The target was a Pop8-like domain-containing protein from caridean shrimp, annotated as a subunit of ribonucleases P and MRP. The binding site was mostly helical, with a short loop and the start of a strand alongside.

Target sequence: MKELECRNWYMRVVMEYDQKILPCSMTASLVKFFMKSAITTLFGEISSAFPLDILKFDEESKEVIIRVPKDNYAKVRAALTLCSATMLEGAIIPIIYTVEQASSCLISLDGPQKQLA

The starting binder, a nanobody of 119 residues: QVQLQESGGGLVQAGGSLRLSCAASGTISSSYNMGWYRQAPGKQREWVAGILSDGLTIYADFVKGRFTISRDNAKNTVFLQMNSLKPEDTAVYYCNRFSPYGLEPDGPWGKGTQVTVSS

The predicted pose of the binder on its target:
């Protein structure tokens, strides 16, 4: 595979949720499950079968850095924007995502020099 | 009650193009997410394309880059540019706003506009 820099998009996302209603602490694995669930709800399982990687998750700030394939960025952005809740083990968990930055290039946490390409 | 009026359909040969318009009798503000849907005879209505309030566009997989949704907020109108049309695109096309929880329409349907693609 060629080393093309535009194969992925990176997003810094801030999550809003009530920790009290979760059965456990939010982990990177649970974040990925919630995001994948939002995409599946919106587009169905077949259309959402693409990799979504959690590169960093900060439980205190509730910030997460994710990486997705370029061709699936619009689906991910739409699913996160439209999401207000996710199902976990039969319970509805309210979750709001705010996409703070998106870039086709490597980004840094809180870096103002990262611009949307 | 907000009424949606679709127009721009017609008969076209395979490979041809059409541009659909969706005008509202009320306000379609930039705050709404808007979508196009279609229903072929004997089939369920299916989502085709969407444009979010922030301008992000999304498409069903069967579109495969052939359609483009756009919005003109000054004219309170949403468009669907349809290129490289195929006979399987034959359907009545509808627009609607959609709910904050998915792509399901969030209002009553208009009459739609018929698109017929001959082989």
């Amino acid at each position: 595979m060629k080393e093309l820099e535009c194969r992925n998009w990176y997003m810094r996302v801030v999550m809003e949720y009530d920790q009290k209603i979760l059965p456990c602490s939010m982990t990177a694995s649970l974040v990925k499950f919630f995001m994948k669930s939002a995409i599946t709800t919106l587009f169905g399982e077949i259309s959402s079968a693409f990799p979504l990687d959690i590169l960093k998750f900060d439980e205190e700030s509730k910030e997460v850095i994710i990486r997705v394939p370029k061709d699936n960025y619009a689906k991910v952005r739409a699913a996160l924007t439209l999401c207000s809740a996710t199902m976990l083990e039969g319970a509805i968990i309210p979750i709001i995502y705010t996409v703070e930055q998106a870039s086709s290039c490597l980004i840094s946490l809180d870096g103002p020099q990262k611009q949307l390409a | 009650q907000v009424q949606l009026q679709e127009s721009g359909g017609g008969l076209v040969q395979a490979g041809g193009s059409l541009r659909l318009s969706c005008a509202a009798s009320g306000t379609i503000s930039s705050s709404y997410n808007m979508g196009w849907y279609r229903q072929a005879p004997g089939k369920q209505r299916e989502w085709v394309a969407g444009i979010l309030s922030d301008g992000l566009t999304i498409y069903a997989d069967f579109v495969k880059g052939r359609f483009t949704i756009s919005r003109d907020n000054a004219k309170n109108t949403v468009f669907l540019q349809m290129n490289s049309l195929k006979p399987e695109d034959t359907a009545v096309y509808y627009c609607n706003r959609f709910s904050p929880y998915g792509l399901e329409p969030d209002g009553p349907w208009g009459k739609g506009t018929q698109v017929t693609v001959s082989s």

Numbering runs sequentially along each chain, without an antibody scheme. All structures and changes in binding described here were computational predictions, not experimental observations.

At the start, the binder's CDR2 residues L52, L56 and I58 lay against the target helix bearing A74, R77 and A78, and its D54 formed a salt bridge with R77. In the framework, W47 rested on target F43 and D61 paired with target K75. In CDR3, F98 met target L82, Y101 met target S84, and L103 met target L42 and F43. Each round began from the best design so far and was compared with it.

## Round 1

Y32D+I58F raised the predicted affinity, and both replacements were kept. Position 32, in CDR1, made no lasting contact before or after. F58 still lay on target F43 and A78 but exchanged A74 for L82, while binder N33 also reached L82. An aromatic ring plausibly suited this nonpolar patch, although the round did not separate the two replacements.

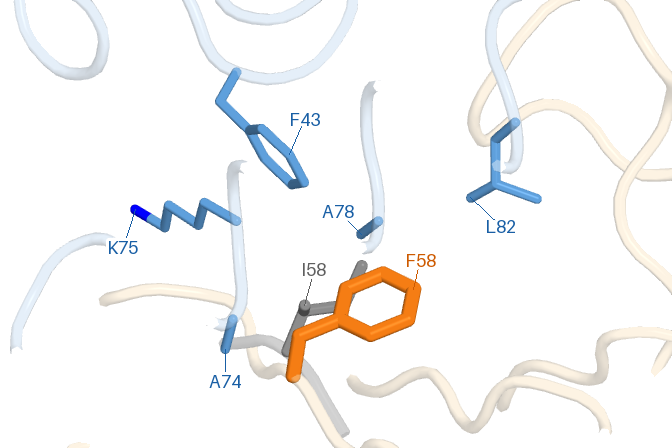
I58F beside target F43, A74, K75, A78 and L82, with the old side chain gray, the new one orange and target residues blue. Each close-up shows one of several predicted models, with close polar atoms joined by dashes; the text goes by what most predictions agree on, which may be fewer bonds.

## Round 2

T57P+Y101N ranked higher and became the best design so far. Position 57, in CDR2, only grazed target A74 with either residue. Y101 had by now only brushed target L82, whereas N101 formed a hydrogen bond with target S84. A small amide may have suited this polar loop, though proline could also have helped by stiffening CDR2.

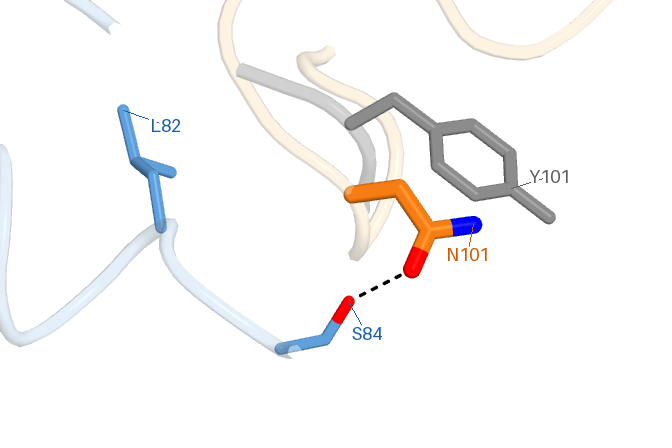
Y101N with target L82 and S84.

## Round 3

L56V left the predicted affinity about the same and was not adopted. Valine kept leucine's contacts with target A74 and R77 but no longer reached Y73, which suggested that this outer contact was dispensable.

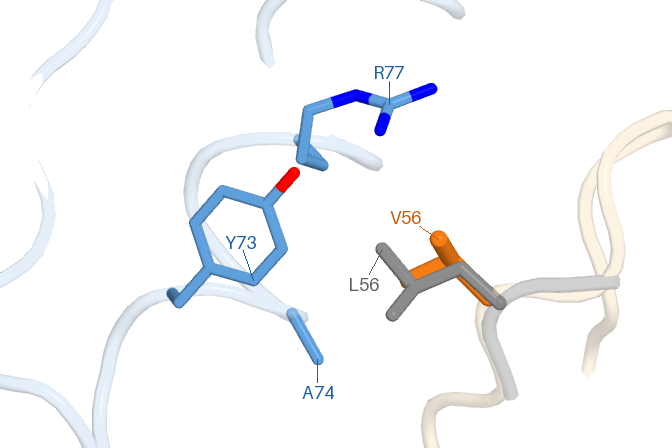
L56V with target Y73, A74 and R77.

## Round 4

D54E+P57V ranked far lower. Glutamate preserved the salt bridge with target R77, and valine, like proline, hardly touched target A74. Nearby, binder L52 moved from target R77 and A78 toward L82, and binder L56 lost target Y73. Either the longer acid or the loss of proline may have disturbed CDR2.

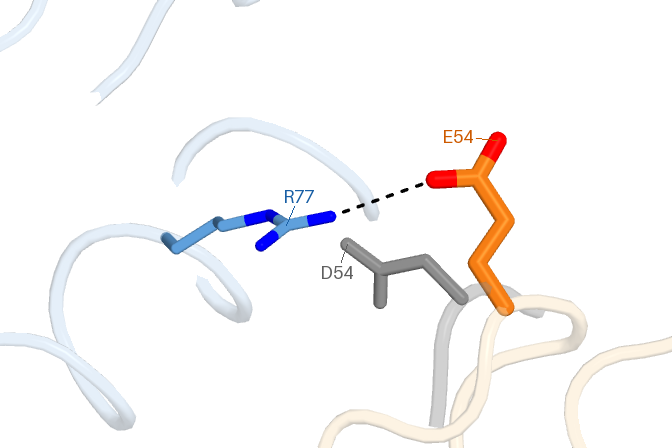
D54E with target R77.

## Round 5

With N33Y+L56E, predicted affinity fell steeply. N33 had rested on target L82, and L56 on target Y73, A74 and R77, but the variant could not be placed reliably on the target. Crowding by tyrosine or a charge at a nonpolar contact was a possible cause.

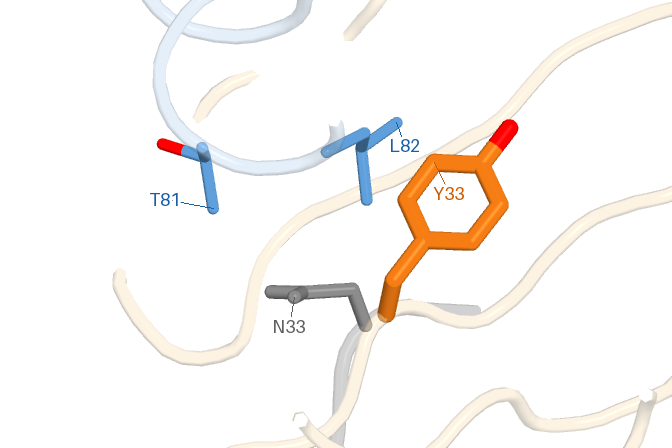
N33Y, overlaid on the earlier design's pose, with target T81 and L82.

## Round 6

P57K+S99T ranked much lower. Neither position did much at the interface before or after: 57 skimmed target A74, and 99, in CDR3, had no stable partner. Yet binder N33 lost target L82, and binder L52 again left target R77 and A78. The effect was probably indirect, through loop shape.

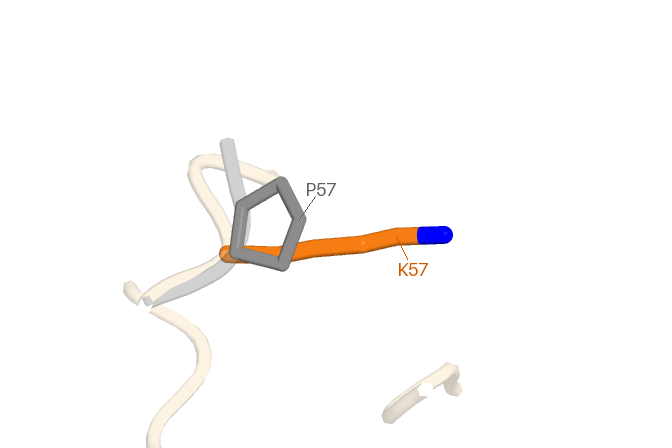
P57K, with no target residue near enough to be drawn.

## Round 7

F98Y lowered the predicted affinity. Both rings lay against target L82, so the contacts did not explain the loss. The added hydroxyl may have been poorly accommodated in nonpolar surroundings.

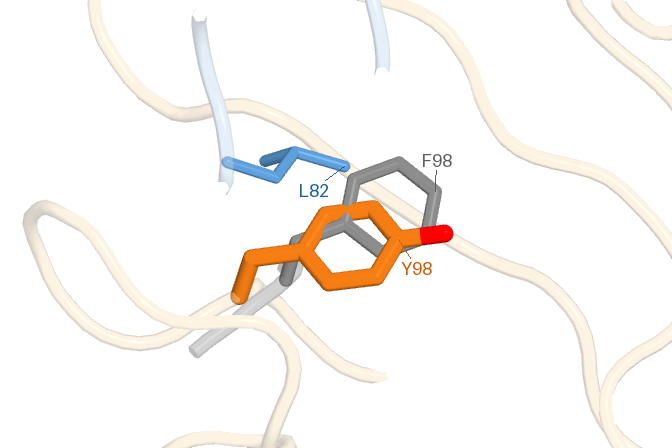
F98Y with target L82.

## Round 8

F58I, a return to the starting residue, ranked far lower. Isoleucine touched target F43, A74 and A78 but missed L82, and binder N33 lost L82 as well. This single replacement showed the value of phenylalanine here, suggesting that I58F had driven the gain in round 1.

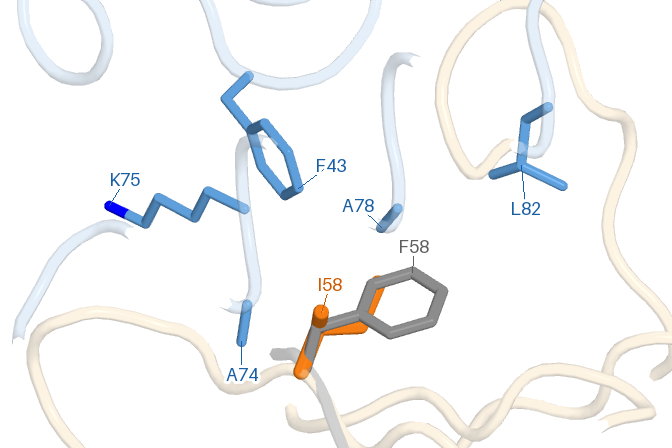
F58I with target F43, A74, K75, A78 and L82.

## Round 9

Predicted affinity was much lower with F58W. Tryptophan retained the contacts with target F43, A78 and L82 and added A74, so touching more of the target was not enough. The patch apparently fitted a single ring better than the bulkier indole.

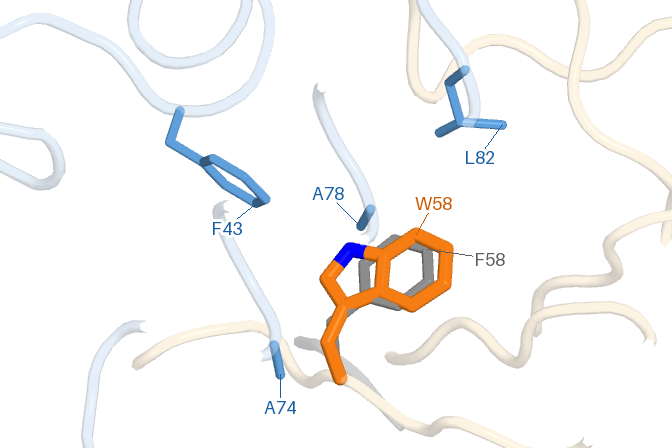
F58W with target F43, A74, A78 and L82.

## Round 10

L52M produced a large drop in predicted affinity. Leucine had lain across target R77, A78 and T81, whereas methionine held only the last two. The flexible, unbranched chain probably fitted the helix surface less snugly.

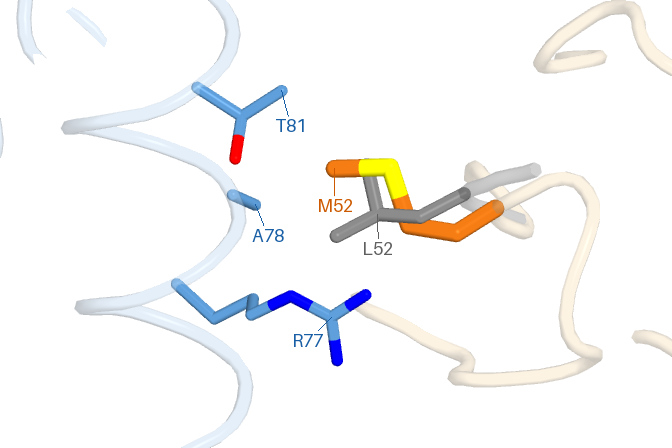
L52M with target R77, A78 and T81.

## Round 11

D54E+L56Q ranked lower. The salt bridge with target R77 survived, while Q56 kept target A74 and R77 but lost Y73. The backbone hydrogen bond between binder G102 and target L82 also disappeared. Since valine had given up Y73 harmlessly, glutamine's polarity or glutamate's extra length was a likelier cause.

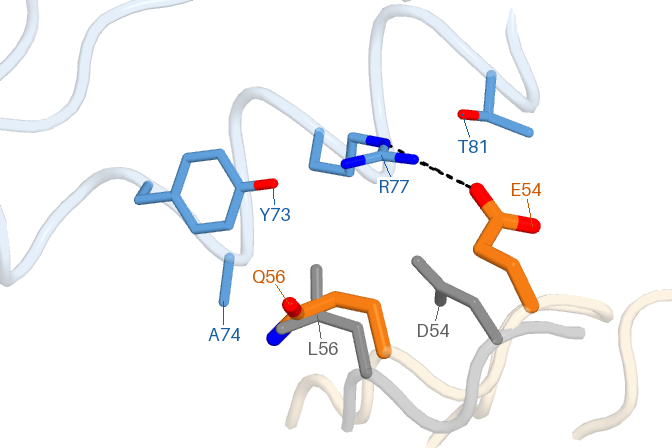
D54E+L56Q with target Y73, A74, R77 and T81.

## Round 12

L52I gave a lower predicted affinity. Isoleucine kept only target T81, losing R77 and A78, and binder G102 lost its backbone bond to target L82. Because the two side chains are isomers, the result pointed to shape: branching nearer the backbone seemed to shorten the reach along the helix.

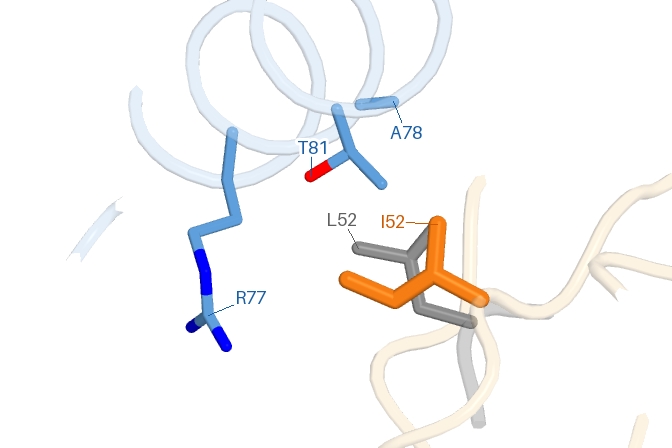
L52I with target R77, A78 and T81.

## Round 13

N33G+L56F ranked below the best design so far. F56 met the same target residues as leucine, Y73, A74 and R77, but G33 made only glancing contact with target L82. Binder F58 and G102 also lost their hold on L82. Looser packing there may have mattered, though neither replacement was tested alone.

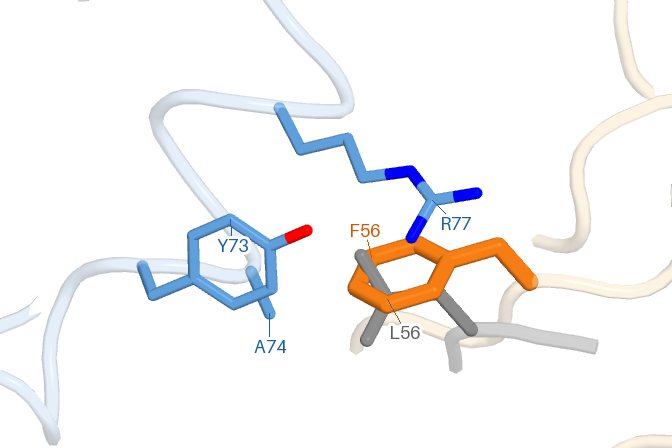
L56F with target Y73, A74 and R77.

## Round 14

For L56T+F98Y, predicted affinity was far lower. Y98 stayed on target L82, while T56 lost target Y73 and R77 and retained only A74. F98Y alone had cost less, so threonine probably added to the damage. Similar in size to the tolerated valine, it offered less nonpolar surface.

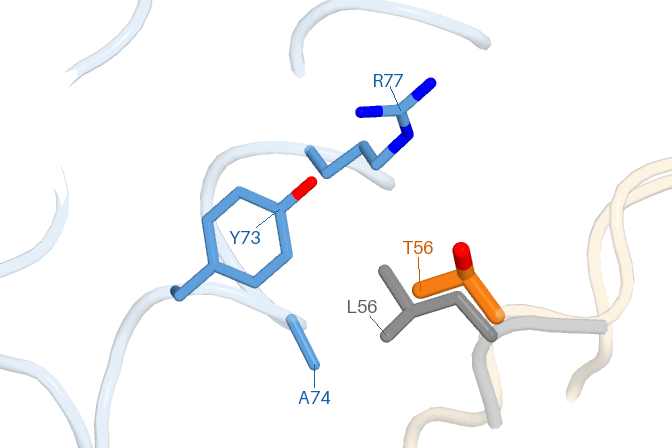
L56T with target Y73, A74 and R77.

## Round 15

D54V ranked about level with the best design so far, and aspartate was retained. The salt bridge with target R77 gave way to a faint contact, while binder L103 regained target F43. The charge pair evidently was not essential, perhaps because water competes with such pairs at a protein surface.

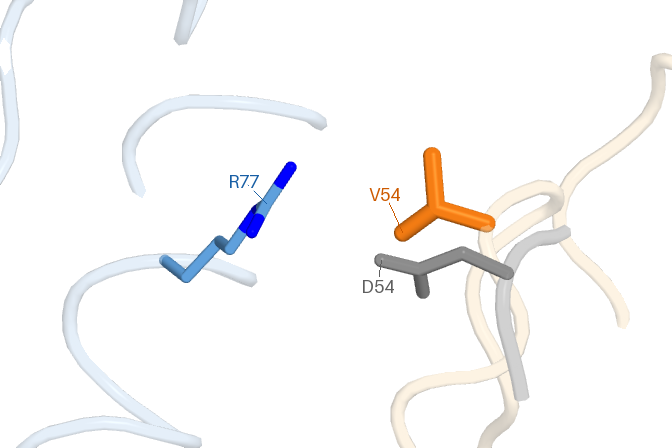
D54V with target R77.

## Round 16

L52R sharply lowered the predicted affinity, and no dependable pose emerged. Leucine had covered target R77, A78 and T81. A long, positively charged side chain there would probably have crowded the helix and repelled R77.

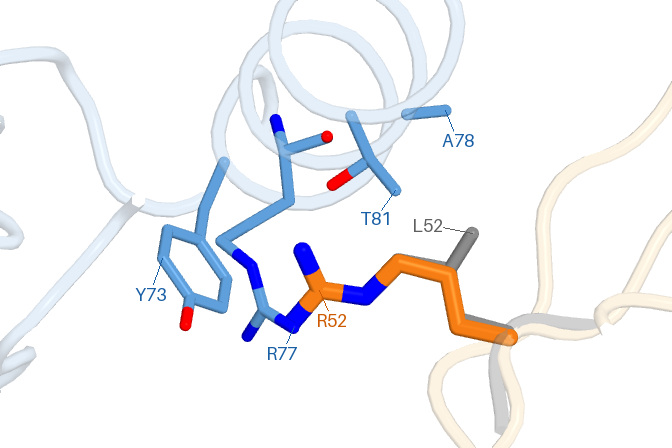
L52R, overlaid on the earlier design's pose, with target Y73, R77, A78 and T81.

## Round 17

L52Y+F58D ranked far lower, and its position on the target was uncertain. The pair removed both the leucine on target R77, A78 and T81 and the ring on target F43, A78 and L82. A bulky tyrosine at the first site or a charge at the second could each have spoiled the fit.

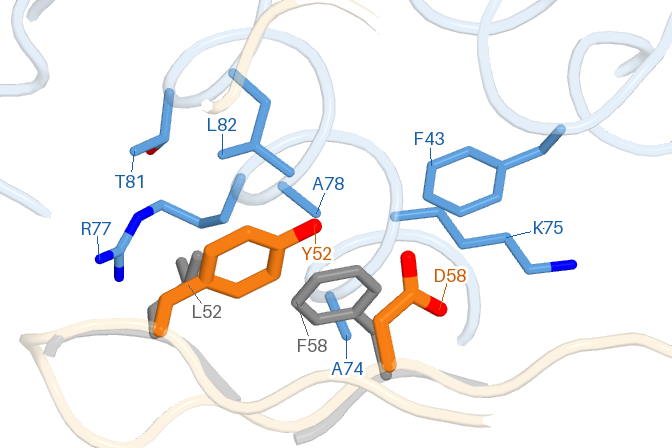
L52Y+F58D, overlaid on the earlier design's pose, with target F43, A74, K75, R77, A78, T81 and L82.

## Round 18

Predicted affinity was higher with G102S, which was carried forward. Glycine had formed a backbone hydrogen bond with target L82, whereas serine only brushed target L42 and L82. Binder N101 took over that bond and added one to the backbone of target A85. Binder L103 regained target F43, although binder F58 lost L82. Serine seemed to act through its neighbors, perhaps by restricting CDR3 to a favorable shape.

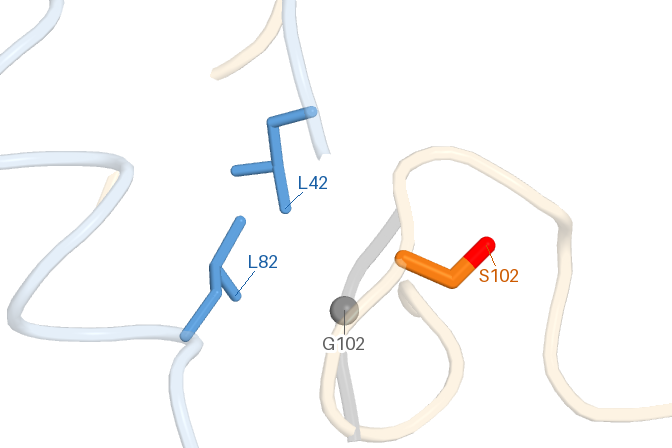
G102S with target L42 and L82.

## Round 19

F98H ranked far lower. The smaller, more polar ring scarcely reached target L82, and a regained hydrogen bond between binder D61 and target S47 did not compensate. As with tyrosine, the result suggested that this position preferred a wholly nonpolar ring.

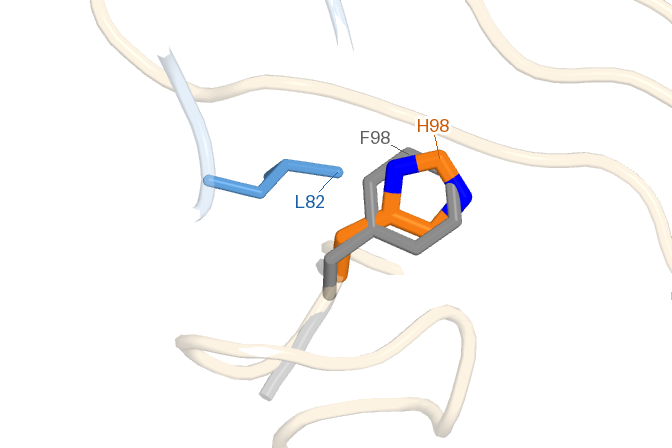
F98H with target L82.

## The final design and what the target favored

The best design overall came from round 18 and carried Y32D+T57P+I58F+Y101N+G102S. It ranked far higher than the start, and its interface was predicted with confidence.

Final sequence: QVQLQESGGGLVQAGGSLRLSCAASGTISSSDNMGWYRQAPGKQREWVAGILSDGLPFYADFVKGRFTISRDNAKNTVFLQMNSLKPEDTAVYYCNRFSPNSLEPDGPWGKGTQVTVSS

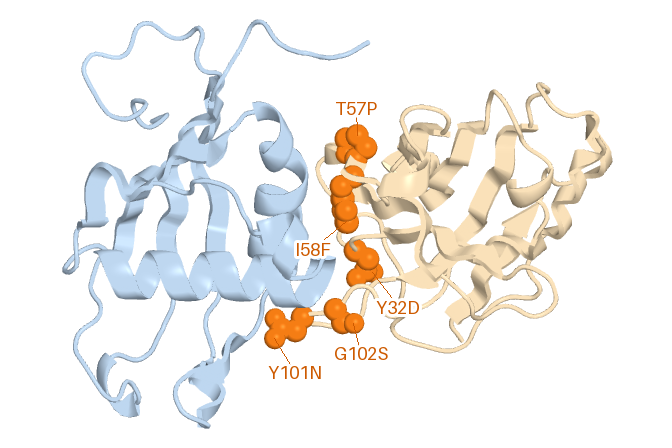
The final complex, with the target pale blue, the binder pale orange and side chains that differ from the start as orange spheres.

The predictions favored closely fitted nonpolar side chains on the target's helices: leucine at binder position 52 against R77, A78 and T81, phenylalanine at 58 against F43 and A78, and phenylalanine at 98 against L82. Even conservative replacements at these positions ranked lower. Binder W47 and L103 also covered target F43, and D61 paired with target K75, but none of the three was varied.

At the target loop from L82 to A85, the predictions favored binder N101, hydrogen bonding to the backbone, with serine beside it at 102. Binder position 56 accepted leucine or valine, and 54 accepted aspartate or valine. Proline at 57 and asparagine at 33 appeared worth keeping, though they were changed only alongside other residues.

The replacements to avoid, on these predictions, were those that altered size or shape at 52 and 58 or added polarity at 98. Glutamate at 54 and polar residues at 56 were also suspect, on the weaker evidence of paired replacements.